# Design review: a nanobody against a bacterial N-acetyltransferase domain-containing protein

Target sequence: MEHAIAHQTDKSRYVLTVDGTEAGACYYVDAGDTREFNHTVIKDAFRGQGLSAPLIKAALDDARGVGKQVIASCSAVAHFIEKNPEYRDLLRPEGI

Starting nanobody sequence: EVQLVESGGGLVQAGGSLRLSCVASGITFSMIALAWYRQPPGNERDWVATIGGRLSNAADSVKGRFTVSRDNAKNTLYLQMNSLEPEDTATYYCWDQMNDIWGQGTLVTVSS

Folding the sequences together gives this model.
């Protein structure tokens, strides 16, 4: 089973496809140097397969590569960072 | 069930201001991204502005003139439109990014 992640900048999202079928997306809002991840969805037919992890990983890796700080407003992204602490350095501290 | 209802559209002279409202029901969290789009007569729907839980962004064509905001206690999204130009004439829609739900639209007509 092959999954691919594409960044659709015109829609402010990262899209996960599985064998060419859209399986989920991770949405964001940008302002300046900050990317706020606000929503992550995996379509019902694809749930229970751990697919949110590669999607969120790709989104965070891209954010790092382009120099964005991250606000993890979405619980899926926040939980991913909790389990993968190497991504904590991306988090924008609140109130600074 | 999420529902969005826009209001505040109307006829306004160039250089004038309007404030659009979008009242949401069925939404319980402040982090949901909400957006304004507009559809000029005979044209495709264009993005205007988006507000997330903490950040907002707007199209270059409206930056400095339009301000998106939200009042989570009232479940209401706002678009403050200043320095209106005839090319701002459009039906304005609010959009719930998470649920992919659109409102009915409110018509803004800017006369010269």
């Amino acid at each position: 089973m092959e999954h691919a992640i594409a960044h659709q900048t015109d829609k402010s999202r990262y899209v996960l496809t599985v064998d060419g079928t859209e399986a989920g997306a991770c949405y964001y809002v940008d302002a300046g140097d900050t990317r706020e991840f606000n929503h992550t969805v995996i379509k019902d037919a694809f749930r229970g397969q751990g697919l949110s992890a590669p999607l969120i990983k790709a989104a965070l890796d891209d954010a790092r590569g382009v120099g964005k700080q991250v606000i993890a407003s979405c619980s899926a992204v926040a939980h991913f960072i909790e389990k993968n602490p190497e991504y904590r350095d991306l988090l924008r501290p609140e109130g600074i | 069930e999420v529902q969005l209802v826009e209001s505040g559209g109307g006829l306004v002279q160039a250089g004038g201001s309007l404030r659009l409202s979008c009242v949401a029901s069925g939404i319980t969290f402040s982090m949901i991204a909400l957006a304004w789009y507009r559809q000029p007569p005979g044209n495709e729907r264009d993005w205007v502005a988006t507000i997330g839980g903490r950040l907002s962004n707007a199209a270059d064509s409206v930056k400095g003139r339009f301000t998106v905001s939200r009042d989570n206690a009232k479940n209401t999204l706002y678009l403050q439109m200043n320095s209106l130009e005839p090319e701002d004439t459009a039906t304005y829609y609010c959009w719930d990014q998470m649920n992919d739900i659109w409102g009915q639209g409110t018509l803004v007509t800017v006369s010269s």

The site on the target lay mostly on β-strands, which supplied Ser12, Tyr27 through Ala31, Thr34, Glu36, Asn38, His39 and Ile71. Loops added Asp10, Lys11, Gly32, Ser73 and Glu94 through Ile96. Residues are numbered sequentially along each chain, without an antibody numbering scheme.

Every effect described here came from a structure prediction model's scoring of the interface, so structures and outcomes alike were computed rather than measured. Each mutant was made from the best design at that point, called the current lead, and compared with it.

## M98I

The predicted effect of M98I, in the nanobody's CDR3, was positive, and the mutant became the current lead. The starting design could not be placed reliably on the target, whereas Ile98 rested against target Tyr27 and His39. Isoleucine is β-branched and less flexible than methionine, which may have helped it settle against these rings.

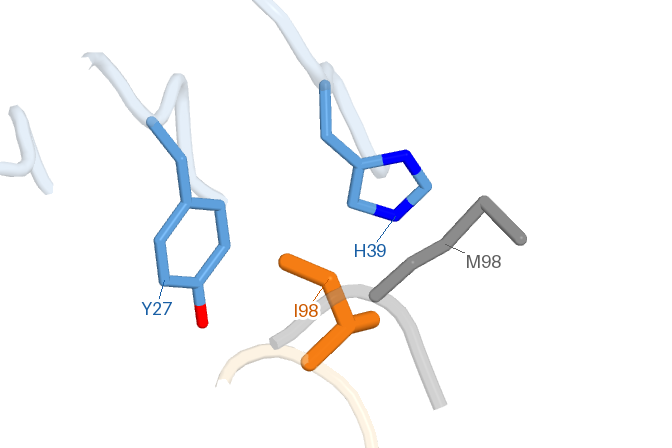
M98I is shown with target Tyr27 and His39, with the old side chain in gray, the new one in orange and target residues in blue. Here and below, any dashes link polar atoms that lie close in one sampled model; the text counts only contacts that most of the models share.

## S56W

S56W, in CDR2, was inferior by the score and was not kept. Ser56 had only grazed target Ala31, and with tryptophan the binding mode became uncertain. So faint an original contact did little to explain the result.

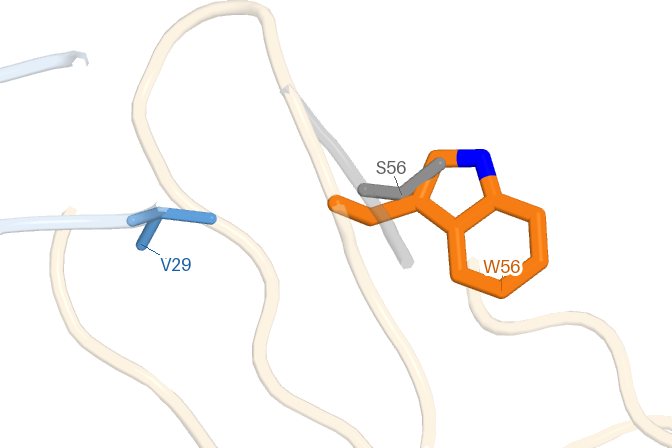
S56W is shown with target Val29.

## I98Q

The calculation strongly disfavored I98Q. Ile98 had lain against target Tyr27 and His39, but the glutamine mutant had no dependable placement. A flexible, polar amide was probably a poor substitute for a compact hydrocarbon beside these rings.

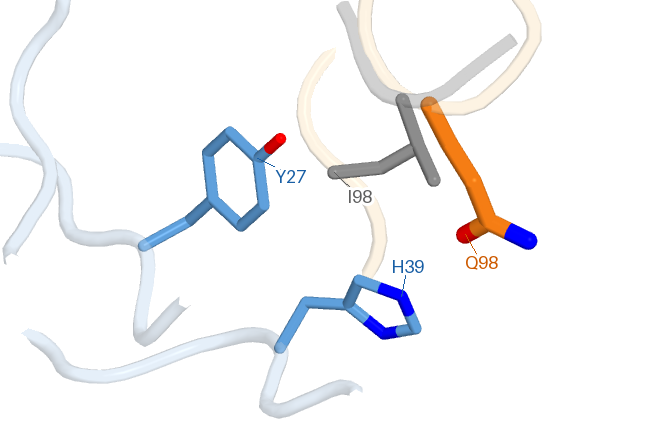
I98Q is overlaid on the earlier design's pose, with target Tyr27 and His39.

## L55S

L55S, in CDR2, was predicted to be very harmful. Leu55 had nestled among target Val29, Ala31, Thr34, Glu36 and Ile71, with a backbone hydrogen bond to Glu36. The serine mutant gave no convincing complex, suggesting that this largely nonpolar patch needed more hydrophobic cover than serine could offer.

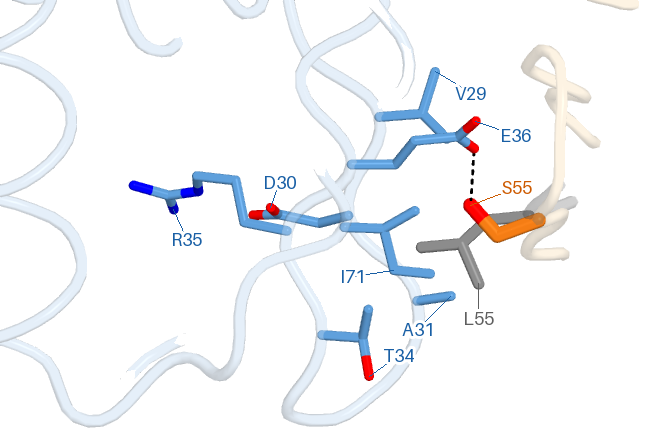
L55S is shown with target residues including Val29, Ala31, Thr34, Glu36 and Ile71.

## N57A

N57A had a strongly negative predicted effect. Asn57, in CDR2, had merely brushed target Asp30, yet alanine left the nanobody's position unresolved. The contacts did not account for so large a loss.

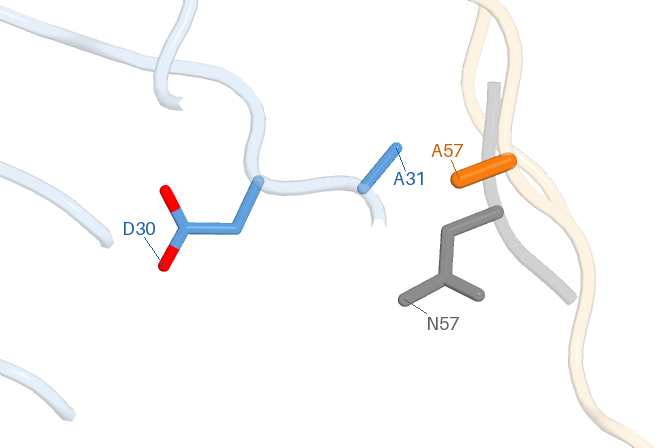
N57A appears beside target Asp30 and Ala31.

## R54N

By the score, R54N was far inferior to the current lead. Arg54, in CDR2, had leaned on target Glu36 and Ile71, made a backbone hydrogen bond to Glu36 and bonded to the backbone of Glu94. No reliable pose emerged with asparagine, which may have lacked the reach and positive charge suited to this acidic region.

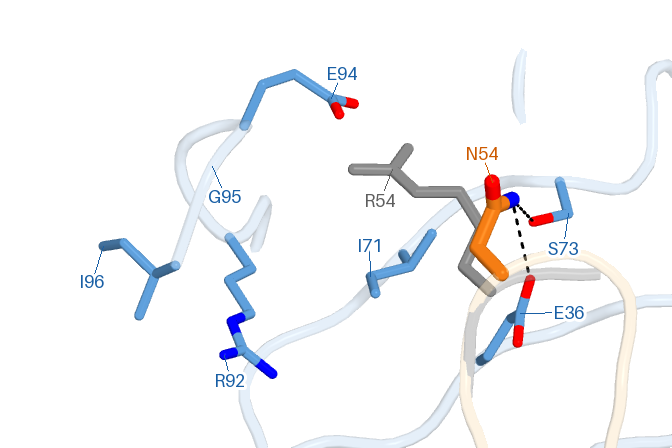
R54N is shown with target residues including Glu36, Ile71, Ser73 and Glu94.

## G53I

G53I was favored by the calculation and joined M98I in the current lead. Gly53, in CDR2, had offered only a backbone hydrogen bond to target Glu36. Isoleucine kept that bond and added packing against target Asn38 and Ser73, plausibly filling space that glycine had left empty.

Elsewhere, nanobody Ile32 came against target Asn38 and His39, and nanobody Gln97 gained a hydrogen bond to the backbone of target Ser12. Nanobody Met31 lost its backbone bond to target Asn38, while Arg54 and Leu55 lost their packing against target Ile71 and Val29, respectively. The benefit may have reflected this wider adjustment too.

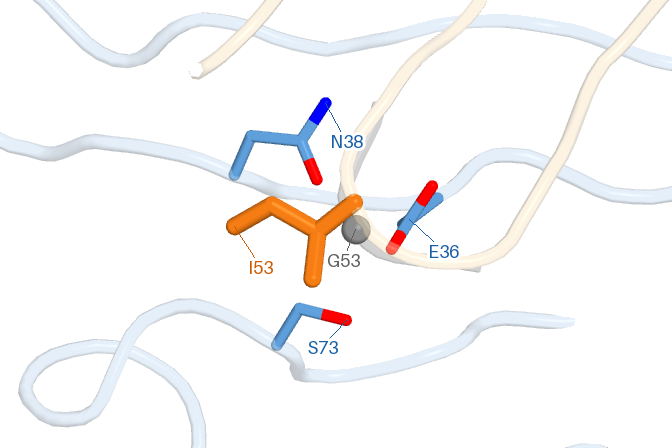
G53I appears with target Glu36, Asn38 and Ser73.

## D100G

The predicted effect of D100G, in CDR3, was sharply negative. Asp100 had formed a salt bridge with target Lys11, and the glycine mutant could not be positioned with confidence. Losing the charge pair was a likely cause, though glycine may also have loosened the loop.

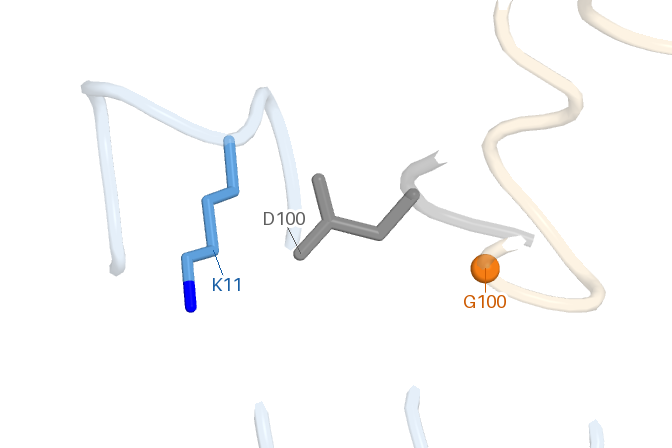
D100G is shown with target Lys11.

## W95K

W95K was heavily disfavored by the calculation. Trp95, in CDR3, had lain against target Lys11. The mutant adopted a different pose, in which Lys95 made no consistent contact with the target. An indole ring offers a lysine a broad surface to rest on, whereas a second lysine may have repelled it.

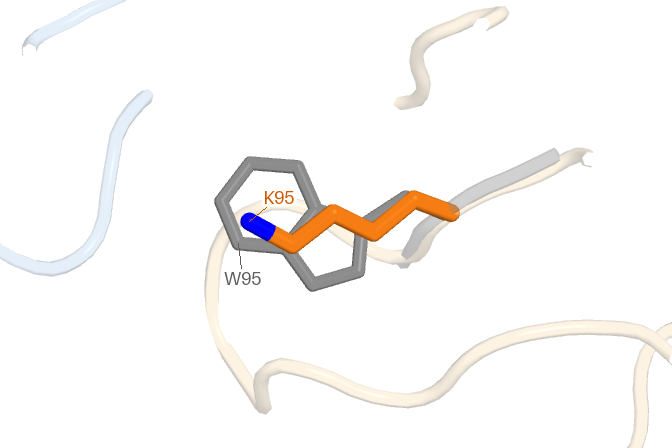
W95K is shown with the old binder overlaid on the new pose and no target residue near enough to draw.

## G52F

G52F, in CDR2, was predicted to do substantial harm. Gly52 had made glancing contact with target Val29, Glu36 and Asn38, and phenylalanine left no well-defined complex. The backbone probably ran too close to the target here to admit a ring.

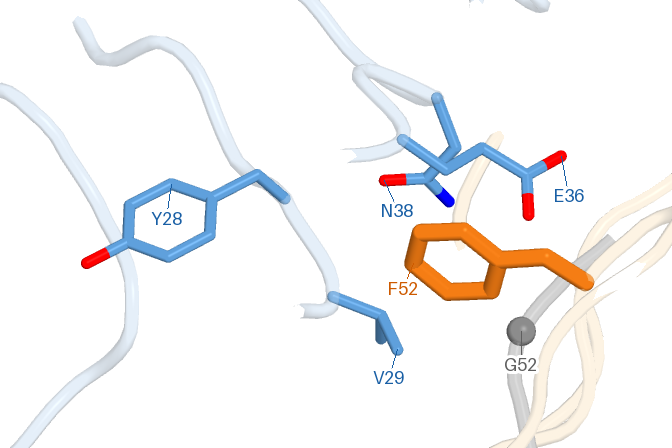
G52F appears with target Tyr28, Val29, Glu36 and Asn38.

## R54F

R54F was much inferior by the score. In the current lead, Arg54 had packed against target Glu36 and made a backbone hydrogen bond to it. With phenylalanine the placement became unreliable, suggesting that bulk alone could not replace a flexible, positively charged side chain beside this glutamate.

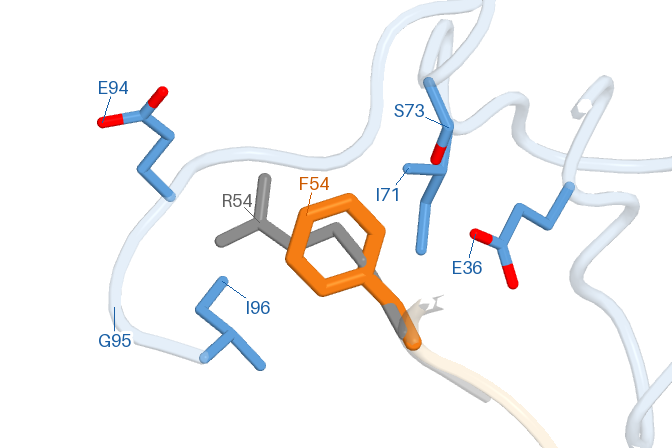
R54F is shown with target residues including Glu36, Ile71 and Glu94.

## N57W

The calculation strongly disfavored N57W. Asn57 by now sat against target Ala31, and the tryptophan mutant had no trustworthy pose. Crowding was possible, but alanine had also fared badly, so the loss of a small polar group may have been the common cause.

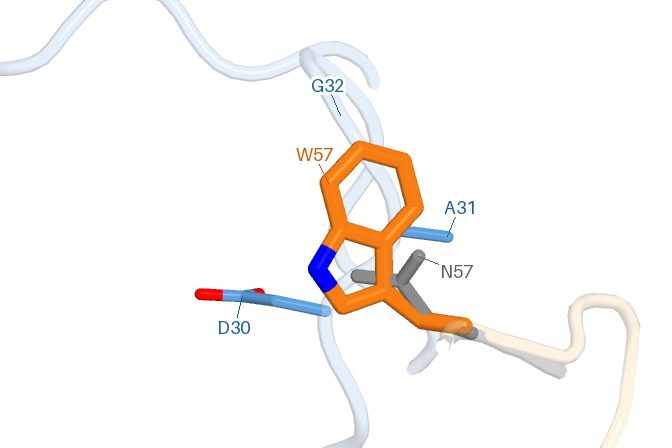
N57W is overlaid on the earlier design's pose, with target Asp30, Ala31 and Gly32.

## I98W

A large negative effect was predicted for I98W. The packing of Ile98 against target Tyr27 and His39 gave way to an uncertain binding mode. Although tryptophan can stack with aromatic residues, this position appeared to need a compact shape as well as hydrophobicity.

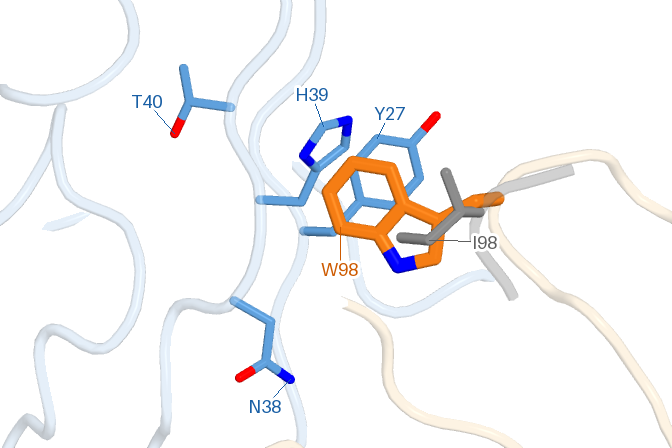
I98W is overlaid on the earlier design's pose, with target Tyr27, Asn38, His39 and Thr40.

## L55V

L55V was predicted to be helpful and was carried forward with M98I and G53I. Valine kept leucine's packing against target Ala31 and Glu36 and regained Val29, while giving up Thr34, Ile71 and the backbone bond to Glu36. Nanobody Arg54 shifted its packing from target Glu36 to Ile71. The shorter side chain may have let CDR2 seat better while retaining the hydrophobic character that serine had lacked.

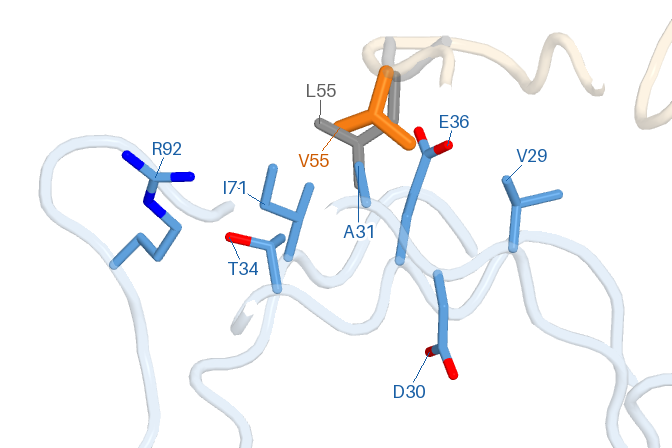
L55V appears with target residues including Val29, Ala31, Thr34, Glu36 and Ile71.

## R54N with G53I/L55V present

Repeated on the current lead, R54N was again far inferior by the score. This time a pose was obtained: Asn54 kept the backbone bond to target Glu36 and added hydrogen bonds to Glu36 and Ser73. It lost arginine's packing against target Ile71 and its bond to the Glu94 backbone. The new local bonds apparently could not make up for arginine's length and charge.

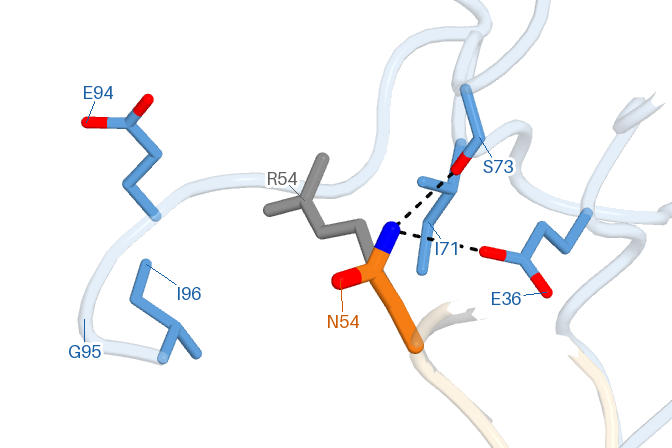
R54N is shown with target Glu36, Ile71, Ser73 and Glu94 through Ile96.

## N57S

N57S had a negative predicted effect and was set aside. Like asparagine, serine touched target Ala31, and it added a hydrogen bond to the backbone of Asp30. However, nanobody Arg54 lost its bond to the backbone of target Glu94, which may have outweighed the gain. The milder loss than with alanine or tryptophan was consistent with a preference for a small polar residue.

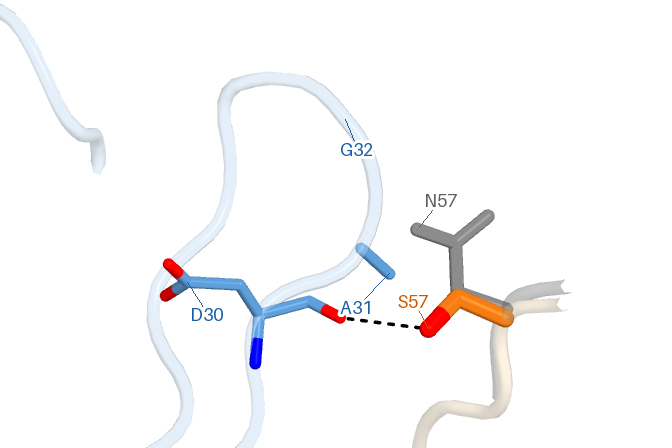
N57S appears beside target Asp30, Ala31 and Gly32.

## T50F

T50F, in CDR2, was predicted to be severely harmful. Thr50 had rested on target Val29, and the mutant could not be placed reliably. Phenylalanine suits valine chemically, so its size was the more likely problem.

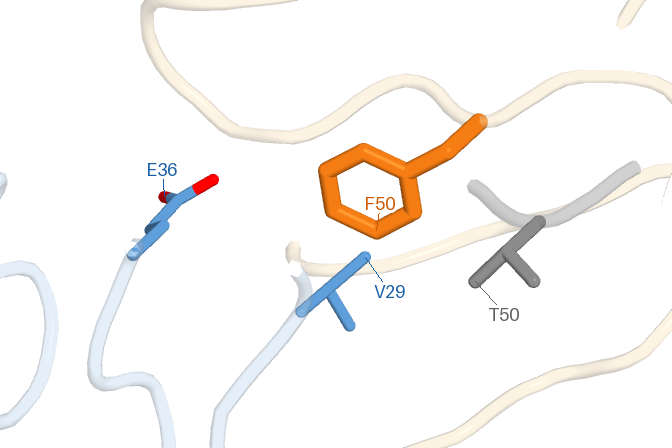
T50F is shown with target Val29 and Glu36.

## G52L

G52L was strongly disfavored by the calculation. Gly52 had lightly touched target Val29, Glu36 and Asn38, and leucine, like phenylalanine, left the complex poorly defined. Both results pointed to a shortage of room, or to a loop conformation that depended on glycine.

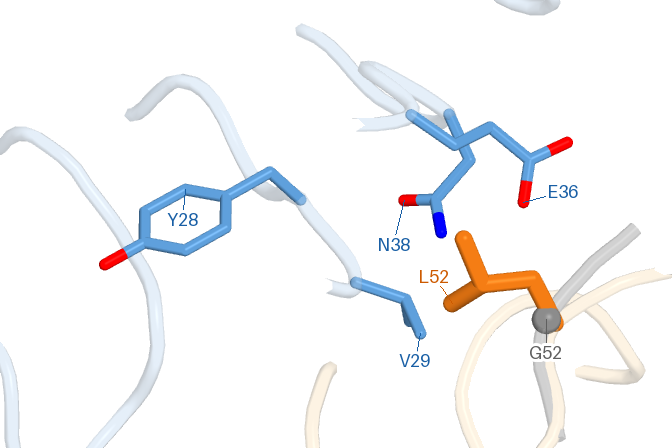
G52L is overlaid on the earlier design's pose, with target Tyr28, Val29, Glu36 and Asn38.

## I98T

By the score, I98T was inferior to the current lead. Threonine held on to target His39 but lost Tyr27, and the salt bridge between nanobody Asp100 and target Lys11 also disappeared. Its β-branched shape may explain why it cost less than glutamine or tryptophan, while its smaller nonpolar surface probably could not span both rings.

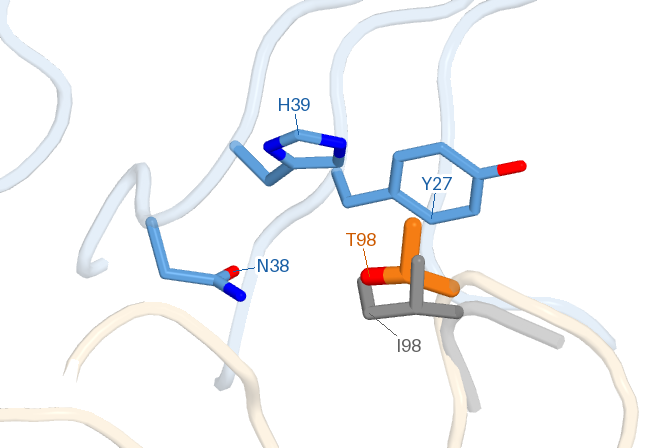
I98T appears with target Tyr27, Asn38 and His39.

## G53I/L55V/M98I

The best design overall was G53I/L55V/M98I. It was far superior to the starting nanobody by the score, and its interface was predicted with confidence.

Final sequence: EVQLVESGGGLVQAGGSLRLSCVASGITFSMIALAWYRQPPGNERDWVATIGIRVSNAADSVKGRFTVSRDNAKNTLYLQMNSLEPEDTATYYCWDQINDIWGQGTLVTVSS

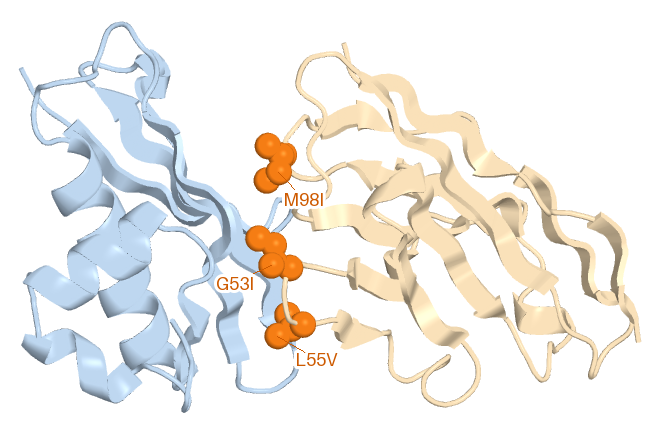
The final complex is shown with the target in pale blue, the nanobody in pale orange and the side chains that differ from the start as orange spheres.

## What the predictions favored against this target

In CDR2, the predictions favored backbone hydrogen bonds from positions 53 and 54 to target Glu36, flanked by compact hydrophobic side chains. Ile53 covered target Asn38 and Ser73, and Val55 covered target Val29, Ala31 and Glu36. Position 54 did best with a long, positively charged arginine, which reached target Ile71 and the Glu94 backbone. Thr50 against target Val29, Asn57 against target Ala31 and glycine at position 52 were preferred to every replacement tried.

In CDR3, they favored a branched aliphatic residue at position 98 against target Tyr27 and His39, along with aromatic Trp95 and acidic Asp100 around target Lys11. Nanobody Gln97 lay against target Tyr27 and bonded to the backbones of Lys11, Ser12 and Tyr28, while Ile32 in CDR1 met target Asn38 and His39. Neither of those nanobody positions was varied, so their preferences remained untested.

The predictions argued against bulky side chains at positions 50, 52, 56, 57 and 98, polar ones at 55 and 98, alanine at 57, lysine at 95, and removal of the charged residues at 54 and 100. Added hydrogen bonds did not ensure improvement, and each predicted gain came from placing a modest, β-branched hydrophobic residue against the target.